The starting design is a helical minibinder of 76 residues, and modelling cannot place it reliably on its target, a bacterial hydrogenase formation chaperone of the HypC/HybG/HupF family. All structures and binding effects here are computed, not measured.

Target sequence: MCLAIPAKIAQLDGDGMATVDILGVTRSVSIDLTPQAGVGDFVLVHAGFAIEVVDPDYAQETIDLIKEFPDLAGDELPAATA

Starting binder: PEAVEVFRKVLRRFVERRSGPPAARRWLLQLVLVYIDASPDERREMRRLMDRAMTGDEKREFDRLARRISRAIAAQ

Predicted complex (target, then binder):
């Protein structure tokens, strides 16, 4: 269980997939729920999906919450490095 | 349980931000995501917390988002 994690879209990979940067770690996610998302956009990621495109202020507030309560990163967030 | 504690913390953020609708919607979304991953017992406790902290309109929006997100995830 964990929050949706803010991530920045680094590239669009086609077929409804994108490579995102989650706190310095890249992951492949589906953008089927957010087809309008483009490179440089911030998205919330949950269960391998970009759930919603968000503004940078919200992304930062989410990061700040995770910093206050690191347990919120749970199983959804990979370790900072592989 | 830890999931209930996460939910309680995020709920506090939602209450603090409720006067700004776009930000409130984002925090409401986070509550939904914690809830749909929780066990039935955890969800029951989370529901009690929502009953005390949310308006009827907020609870209806929560339920609408929960259904929408659950359907989207199940479709994959």
């Amino acid at each position: 269980m964990c929050l949706a994690i803010p991530a920045k879209i680094a590239q669009l990979d086609g077929d409804g997939m994108a490579t995102v940067d989650i706190l310095g770690v890249t992951r492949s996610v589906s953008i089927d729920l957010t087809p309008q998302a483009g490179v440089g956009d911030f998205v919330l990621v949950h269960a391998g999906f970009a759930i919603e495109v968000v503004d940078p202020d919200y992304a930062q507030e989410t990061i700040d919450l995770i910093k206050e309560f690191p347990d919120l990163a749970g199983d959804e967030l990979p370790a900072a490095t592989a | 349980p830890e999931a209930v504690e996460v939910f309680r913390k995020v709920l506090r953020r939602f209450v603090e931000r409720r006067s700004g609708p776009p930000a409130a919607r984002r925090w409401l979304l986070q509550l939904v995501l914690v809830y749909i991953d929780a066990s039935p017992d955890e969800r029951r406790e989370m529901r009690r917390l929502m009953d005390r902290a949310m308006t009827g309109d907020e609870k209806r929006e929560f339920d609408r988002l929960a259904r929408r997100i659950s359907r989207a995830i199940a479709a994959q």

## Round 1: Positions 26 and 30

The binder's second helix takes two replacements, Arg26 to Ile and Gln30 to Ala. This variant is predicted to bind less strongly than the start. Neither design has a dependable pose, so contacts cannot explain the loss.

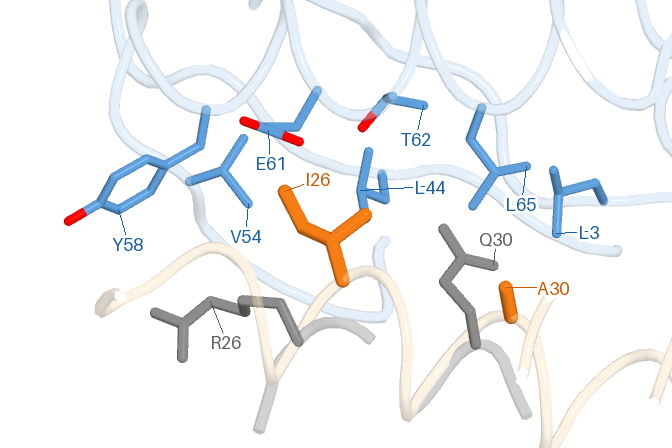
Arg26 to Ile and Gln30 to Ala, old side chains gray and new ones orange, with target residues including Val54, Tyr58 and Thr62 in blue. These views use one predicted model apiece and draw its polar contacts as dashes; only those that persist from model to model count as bonds in the text.

## Round 2: Positions 30 and 37

Again from the start, Gln30 to Thr is paired with Asp37 to Ile in the same helix. The prediction is a step backward. The pose stays uncertain, and either replacement could be responsible.

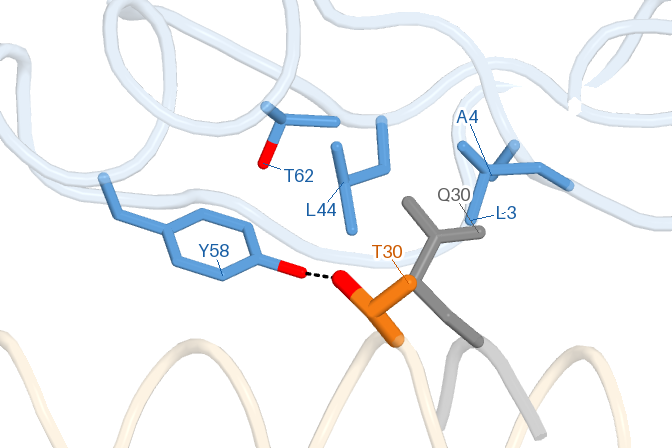
Gln30 to Thr, with target Leu3, Ala4 and Thr62.

## Round 3: Position 27

Trp27 to Lys trades a large aromatic ring in the second helix for a flexible, charged chain. With this replacement, predicted affinity slips. The ring may offer useful packing, though there is no reliable pose to show it.

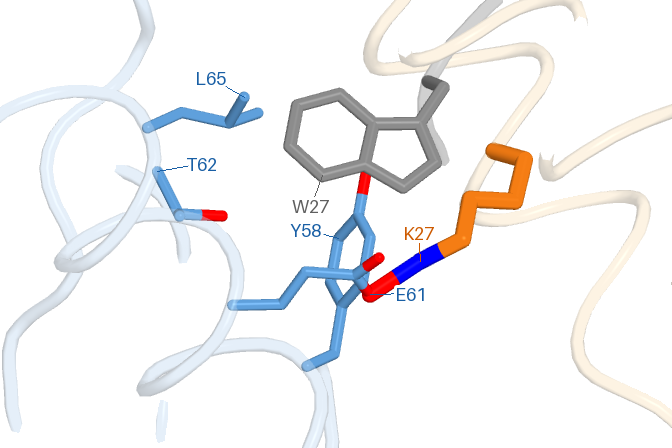
Trp27 to Lys, with target Tyr58, Glu61 and Leu65.

## Round 4: Positions 9 and 30

Lys9 to Asp reverses a charge in the binder's first helix, while Gln30 to Val removes an amide from the second. The result is expected to be a poorer binder than the start. Its placement is unresolved, and the two effects cannot be separated.

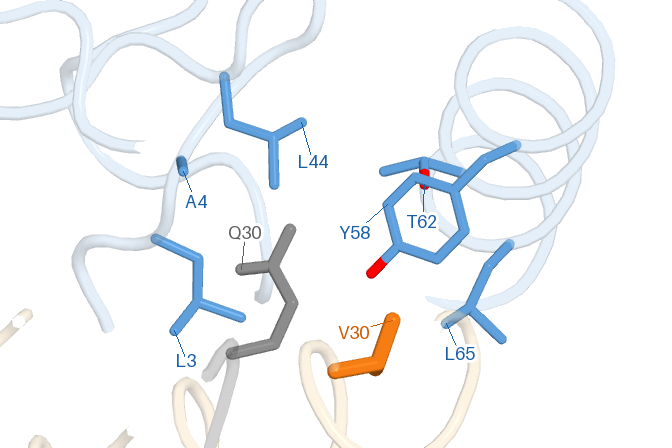
Gln30 to Val, with target Leu3, Ala4 and Thr62.

## Round 5: Position 30

Gln30 to Ala is now made alone. Here it lowers predicted binding, again without a settled pose. This suggests that the glutamine's length or hydrogen bonding matters, and that Ile26 need not have caused the loss in round 1.

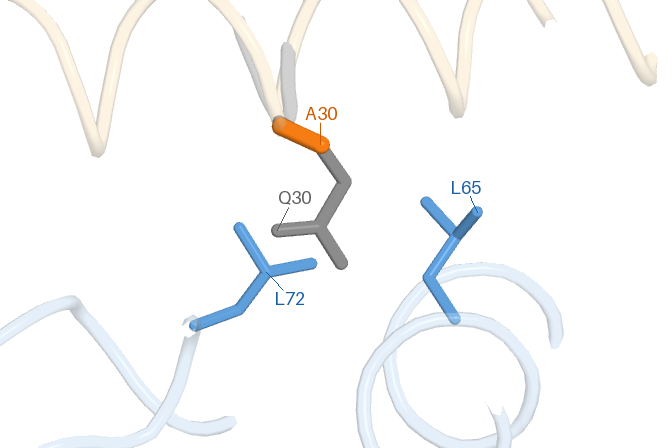
Gln30 to Ala, with the old binder overlaid on the new pose and target Leu65 and Leu72 drawn.

## Round 6: Positions 20 and 26

The starting binder receives Gly20 to Asn in a loop and Arg26 to Val in the second helix. This variant is predicted to bind more strongly, and it becomes the best design so far.

A credible pose now appears: Asn20 rests against target Tyr58, and Val26 against target Val54 and Tyr58. A compact nonpolar side chain plausibly suits that patch better than arginine, while asparagine offers surface that glycine lacks. Neither can be credited alone, and both are carried forward.

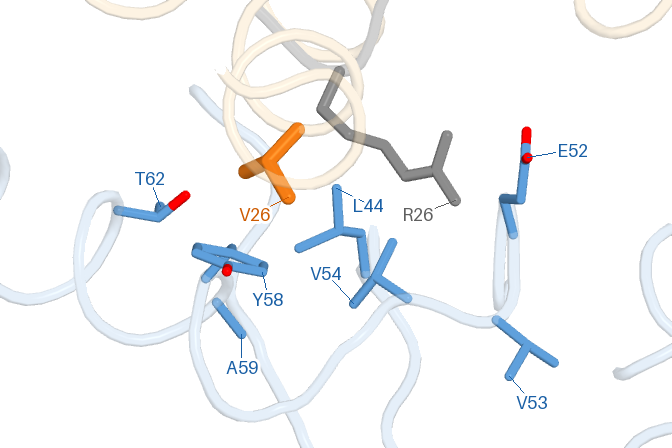
Arg26 to Val, with target Val54 and Tyr58.

## Round 7: Position 33

Leu33 to Trp enlarges a residue in the binder's second helix that lies against target Ala4 and His46. The computed result is a large regression from the best design so far. The pose becomes uncertain, suggesting that the bulky indole does not fit.

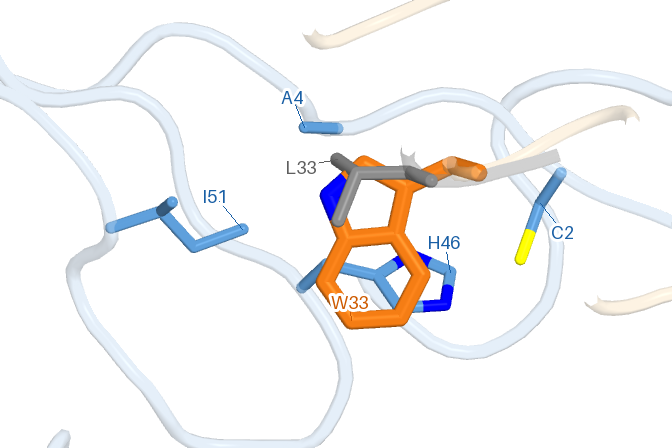
Binder Leu33 to Trp, with target Ala4, His46 and Ile51.

## Round 8: Position 29

One helical turn away, Leu29 to Tyr alters a side chain touching target Leu44 and Glu52. Where this replacement is made, modelled affinity falls. No trustworthy pose remains, perhaps because the longer, rigid ring cannot sit where leucine does.

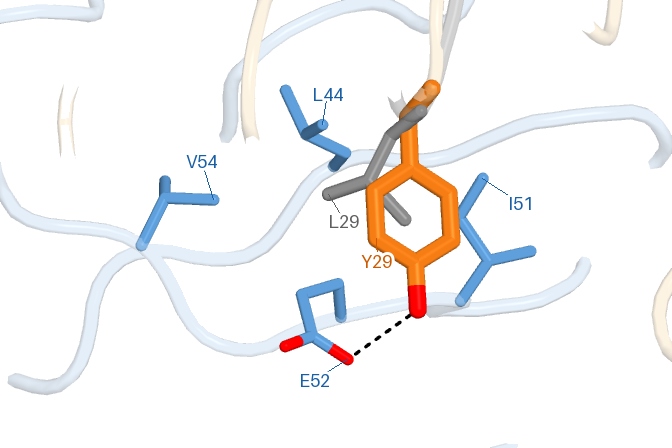
Leu29 to Tyr, with target Leu44, Ile51 and Glu52.

## Round 9: Position 9

Lys9 to Met changes a binder residue that leans on target Phe69. This is predicted to be a far better binder than the best design so far, and Met9 is kept.

Methionine touches both target Leu65 and Phe69, and binder Val26 gains contact with target Ala59. Keeping a long, flexible chain while dropping its charge probably suits this nonpolar surface.

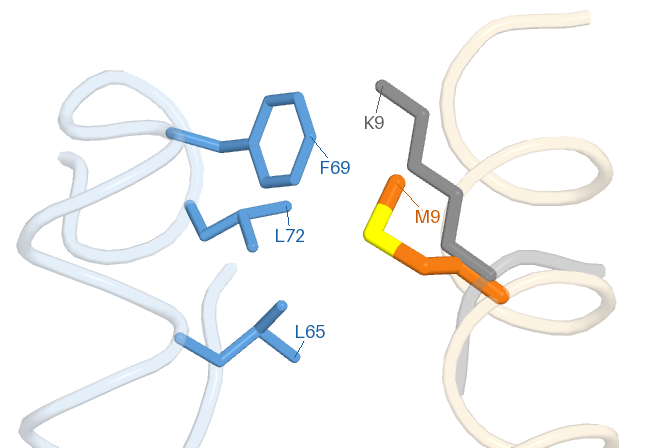
Lys9 to Met, with target Leu65, Phe69 and Leu72.

## Round 10: Positions 33 and 68

Leu33 to Tyr comes with Arg68 to Leu. Binder Leu33 now touches target His46 and Ile51, while Arg68, in the fourth helix, lies against the target's own Leu33 and hydrogen-bonds to its backbone. Here the pair sharply lowers predicted binding.

The pose is no longer dependable. Crowding at position 33 would echo round 7, but losing the arginine's hydrogen bond could also contribute.

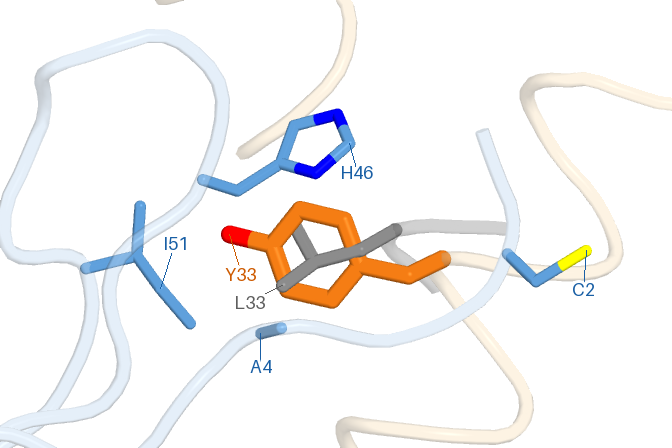
Binder Leu33 to Tyr, with target Ala4, His46 and Ile51.

## Round 11: Position 29

Leu29 to Asp puts an acid where the binder meets target Leu44 and Glu52. The variant is expected to bind less strongly than the best design so far.

Asp29 touches target Leu44, Ile51 and Glu52, bringing two negative charges close together. Binder Val26 also loses target Ala59, and binder Asp37 loses its hydrogen bond to target His46. Repulsion is a likely cause, and together with round 8 this points to a medium-sized nonpolar residue here.

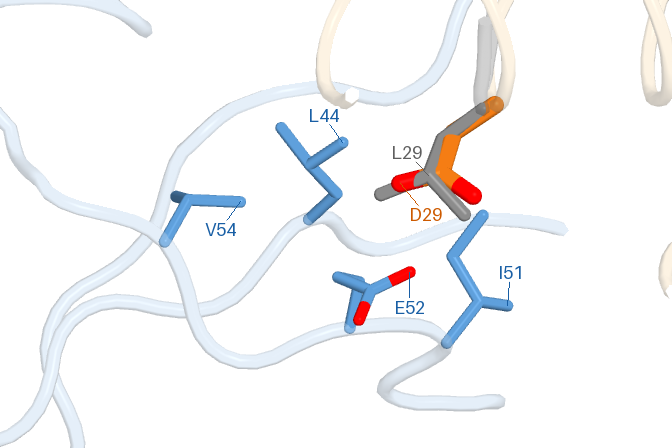
Leu29 to Asp, with target Leu44, Ile51 and Glu52.

## Round 12: Position 33

Leu33 to Val shortens the binder side chain facing target His46 and Ile51. The prediction is an improvement on the best design so far, and Val33 is carried forward.

Valine contacts target Leu3 and His46, while binder Leu29 now reaches target Ile51. The smaller residue may let the helix settle more snugly, consistent with the losses in both variants bearing a ring here.

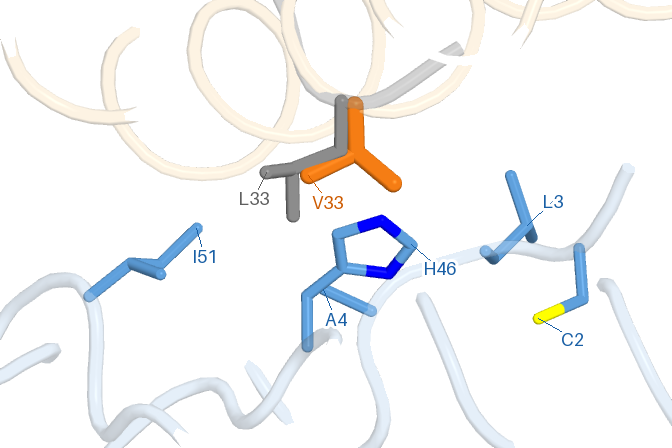
Binder Leu33 to Val, with target Leu3, His46 and Ile51.

## Round 13: Position 65

In the binder's fourth helix, Leu65 to Tyr changes a residue that only grazes target Glu52. With tyrosine in place, predicted affinity is roughly preserved, and leucine stays. Tyr65 forms a hydrogen bond to that glutamate, which may do little more than replace bonds to water.

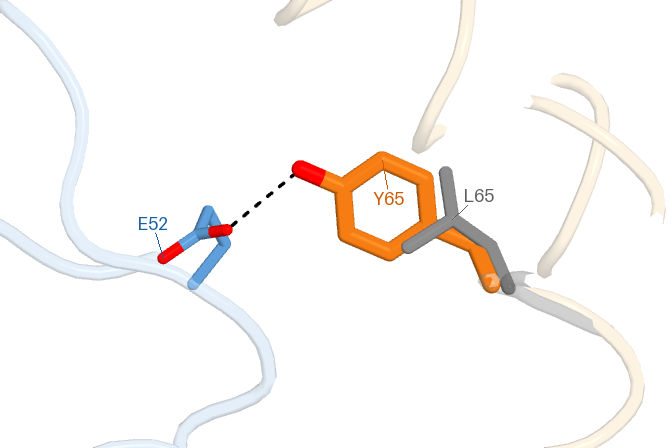
Binder Leu65 to Tyr, with target Glu52.

## Round 14: Position 36

Ile36 to Val trims a second-helix residue that just brushes target His46. The result is predicted to be on par with the best design so far and is not adopted. Valine makes no lasting contact with the target, so the original touch probably contributes little.

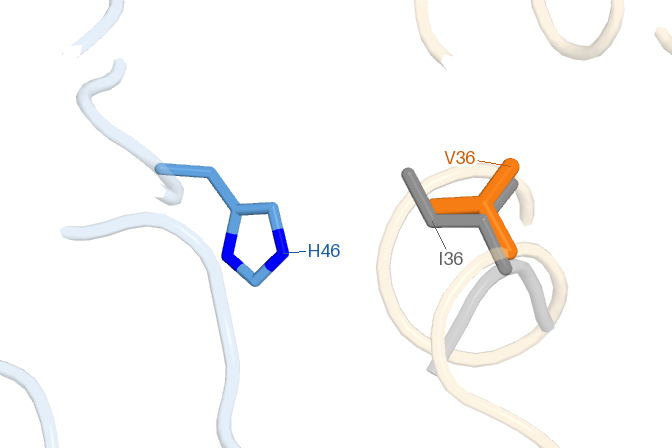
Ile36 to Val, with target His46.

## Round 15: Position 69

Ile69 to Arg introduces a charge where the binder's fourth helix rests on target Ile51. Here the replacement greatly lowers expected binding.

Arg69 still touches Ile51, lies against target His46 and hydrogen-bonds to its backbone and side chain. Binder Arg68 gains a salt bridge to target Glu52 but loses its bond to the backbone of target Leu33. Binder Leu29 parts from Ile51, and binder Arg13 loses its salt bridge to target Glu68. The new polar contacts apparently cannot repay the cost of accommodating a long, charged side chain.

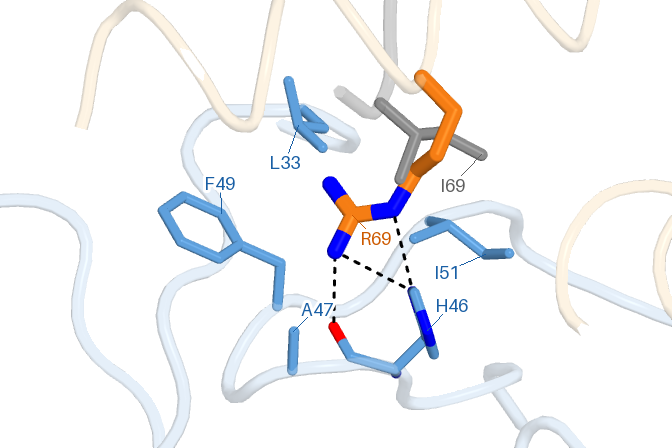
Ile69 to Arg, with target His46, Phe49 and Ile51.

## Round 16: Position 6

Val6 to Thr adds polarity to a first-helix residue touching target Met1 and Leu72. The variant is predicted to bind about as strongly as the best design so far, which keeps valine. Threonine retains only the Leu72 contact, but its similar shape may be enough.

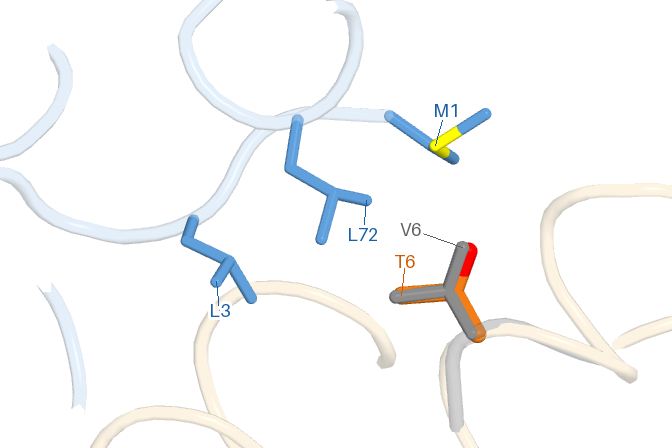
Val6 to Thr, with target Met1, Leu3 and Leu72.

## Round 17: Position 13

Arg13 to Gln changes a first-helix residue that touches target Leu65 and forms a salt bridge with target Glu68. The prediction is essentially no change, and arginine stays.

Gln13 has no persistent target contact, while binder Met9 gains target Leu72. The salt bridge may be worth little, or the added packing may offset its loss.

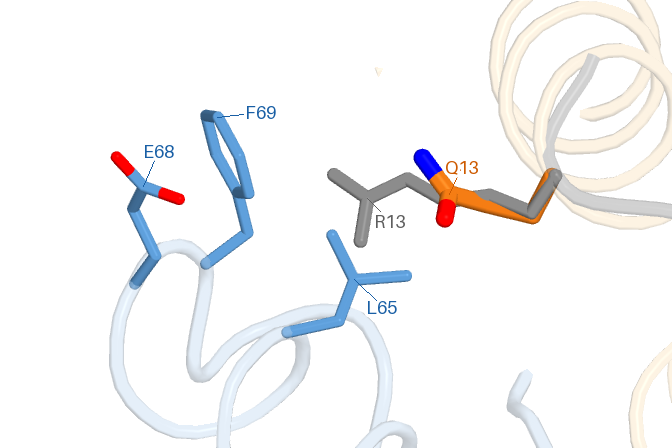
Arg13 to Gln, with target Leu65, Glu68 and Phe69.

## What the predictions favor

The best design overall is that of round 12, combining Lys9 to Met, Gly20 to Asn, Arg26 to Val and Leu33 to Val. It is predicted to bind far better than the start, with a confidently modelled interface.

Final binder: PEAVEVFRMVLRRFVERRSNPPAARVWLLQLVVVYIDASPDERREMRRLMDRAMTGDEKREFDRLARRISRAIAAQ

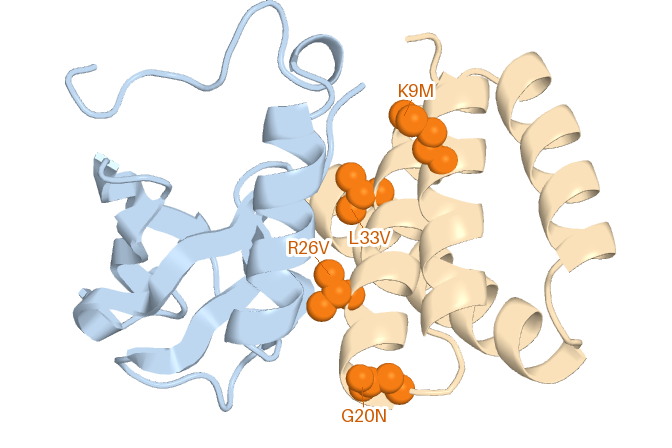
The final complex, target pale blue and binder pale orange, with side chains that differ from the start as orange spheres.

The binder's second helix carries the center of the interface. There the predictions favor modest nonpolar side chains: Val26 against target Val54 and Tyr58, Leu29 against target Leu44 and Ile51, and Val33 against target Leu3 and His46. They also favor keeping Trp27, which lies on target Leu65 and hydrogen-bonds to target Glu61, and Gln30, which bonds to target Thr62 and the backbone of target Ala4. These contacts may explain the early losses.

On the flanks, the models prefer uncharged Met9 beside target Phe69 and nonpolar Ile69 on target Ile51. Binder Asn20, Asp37 and Arg68 add hydrogen bonds, though none is tested alone. Binder positions 6, 13, 36 and 65 tolerate the replacements tried.

The predictions argue against aromatic rings at binder positions 29 and 33, an acid at 29, a positive charge at 9, 27 or 69, and shorter side chains at 30. Overall, they favor closely fitting nonpolar residues around a retained Gln30 over extra polar contacts.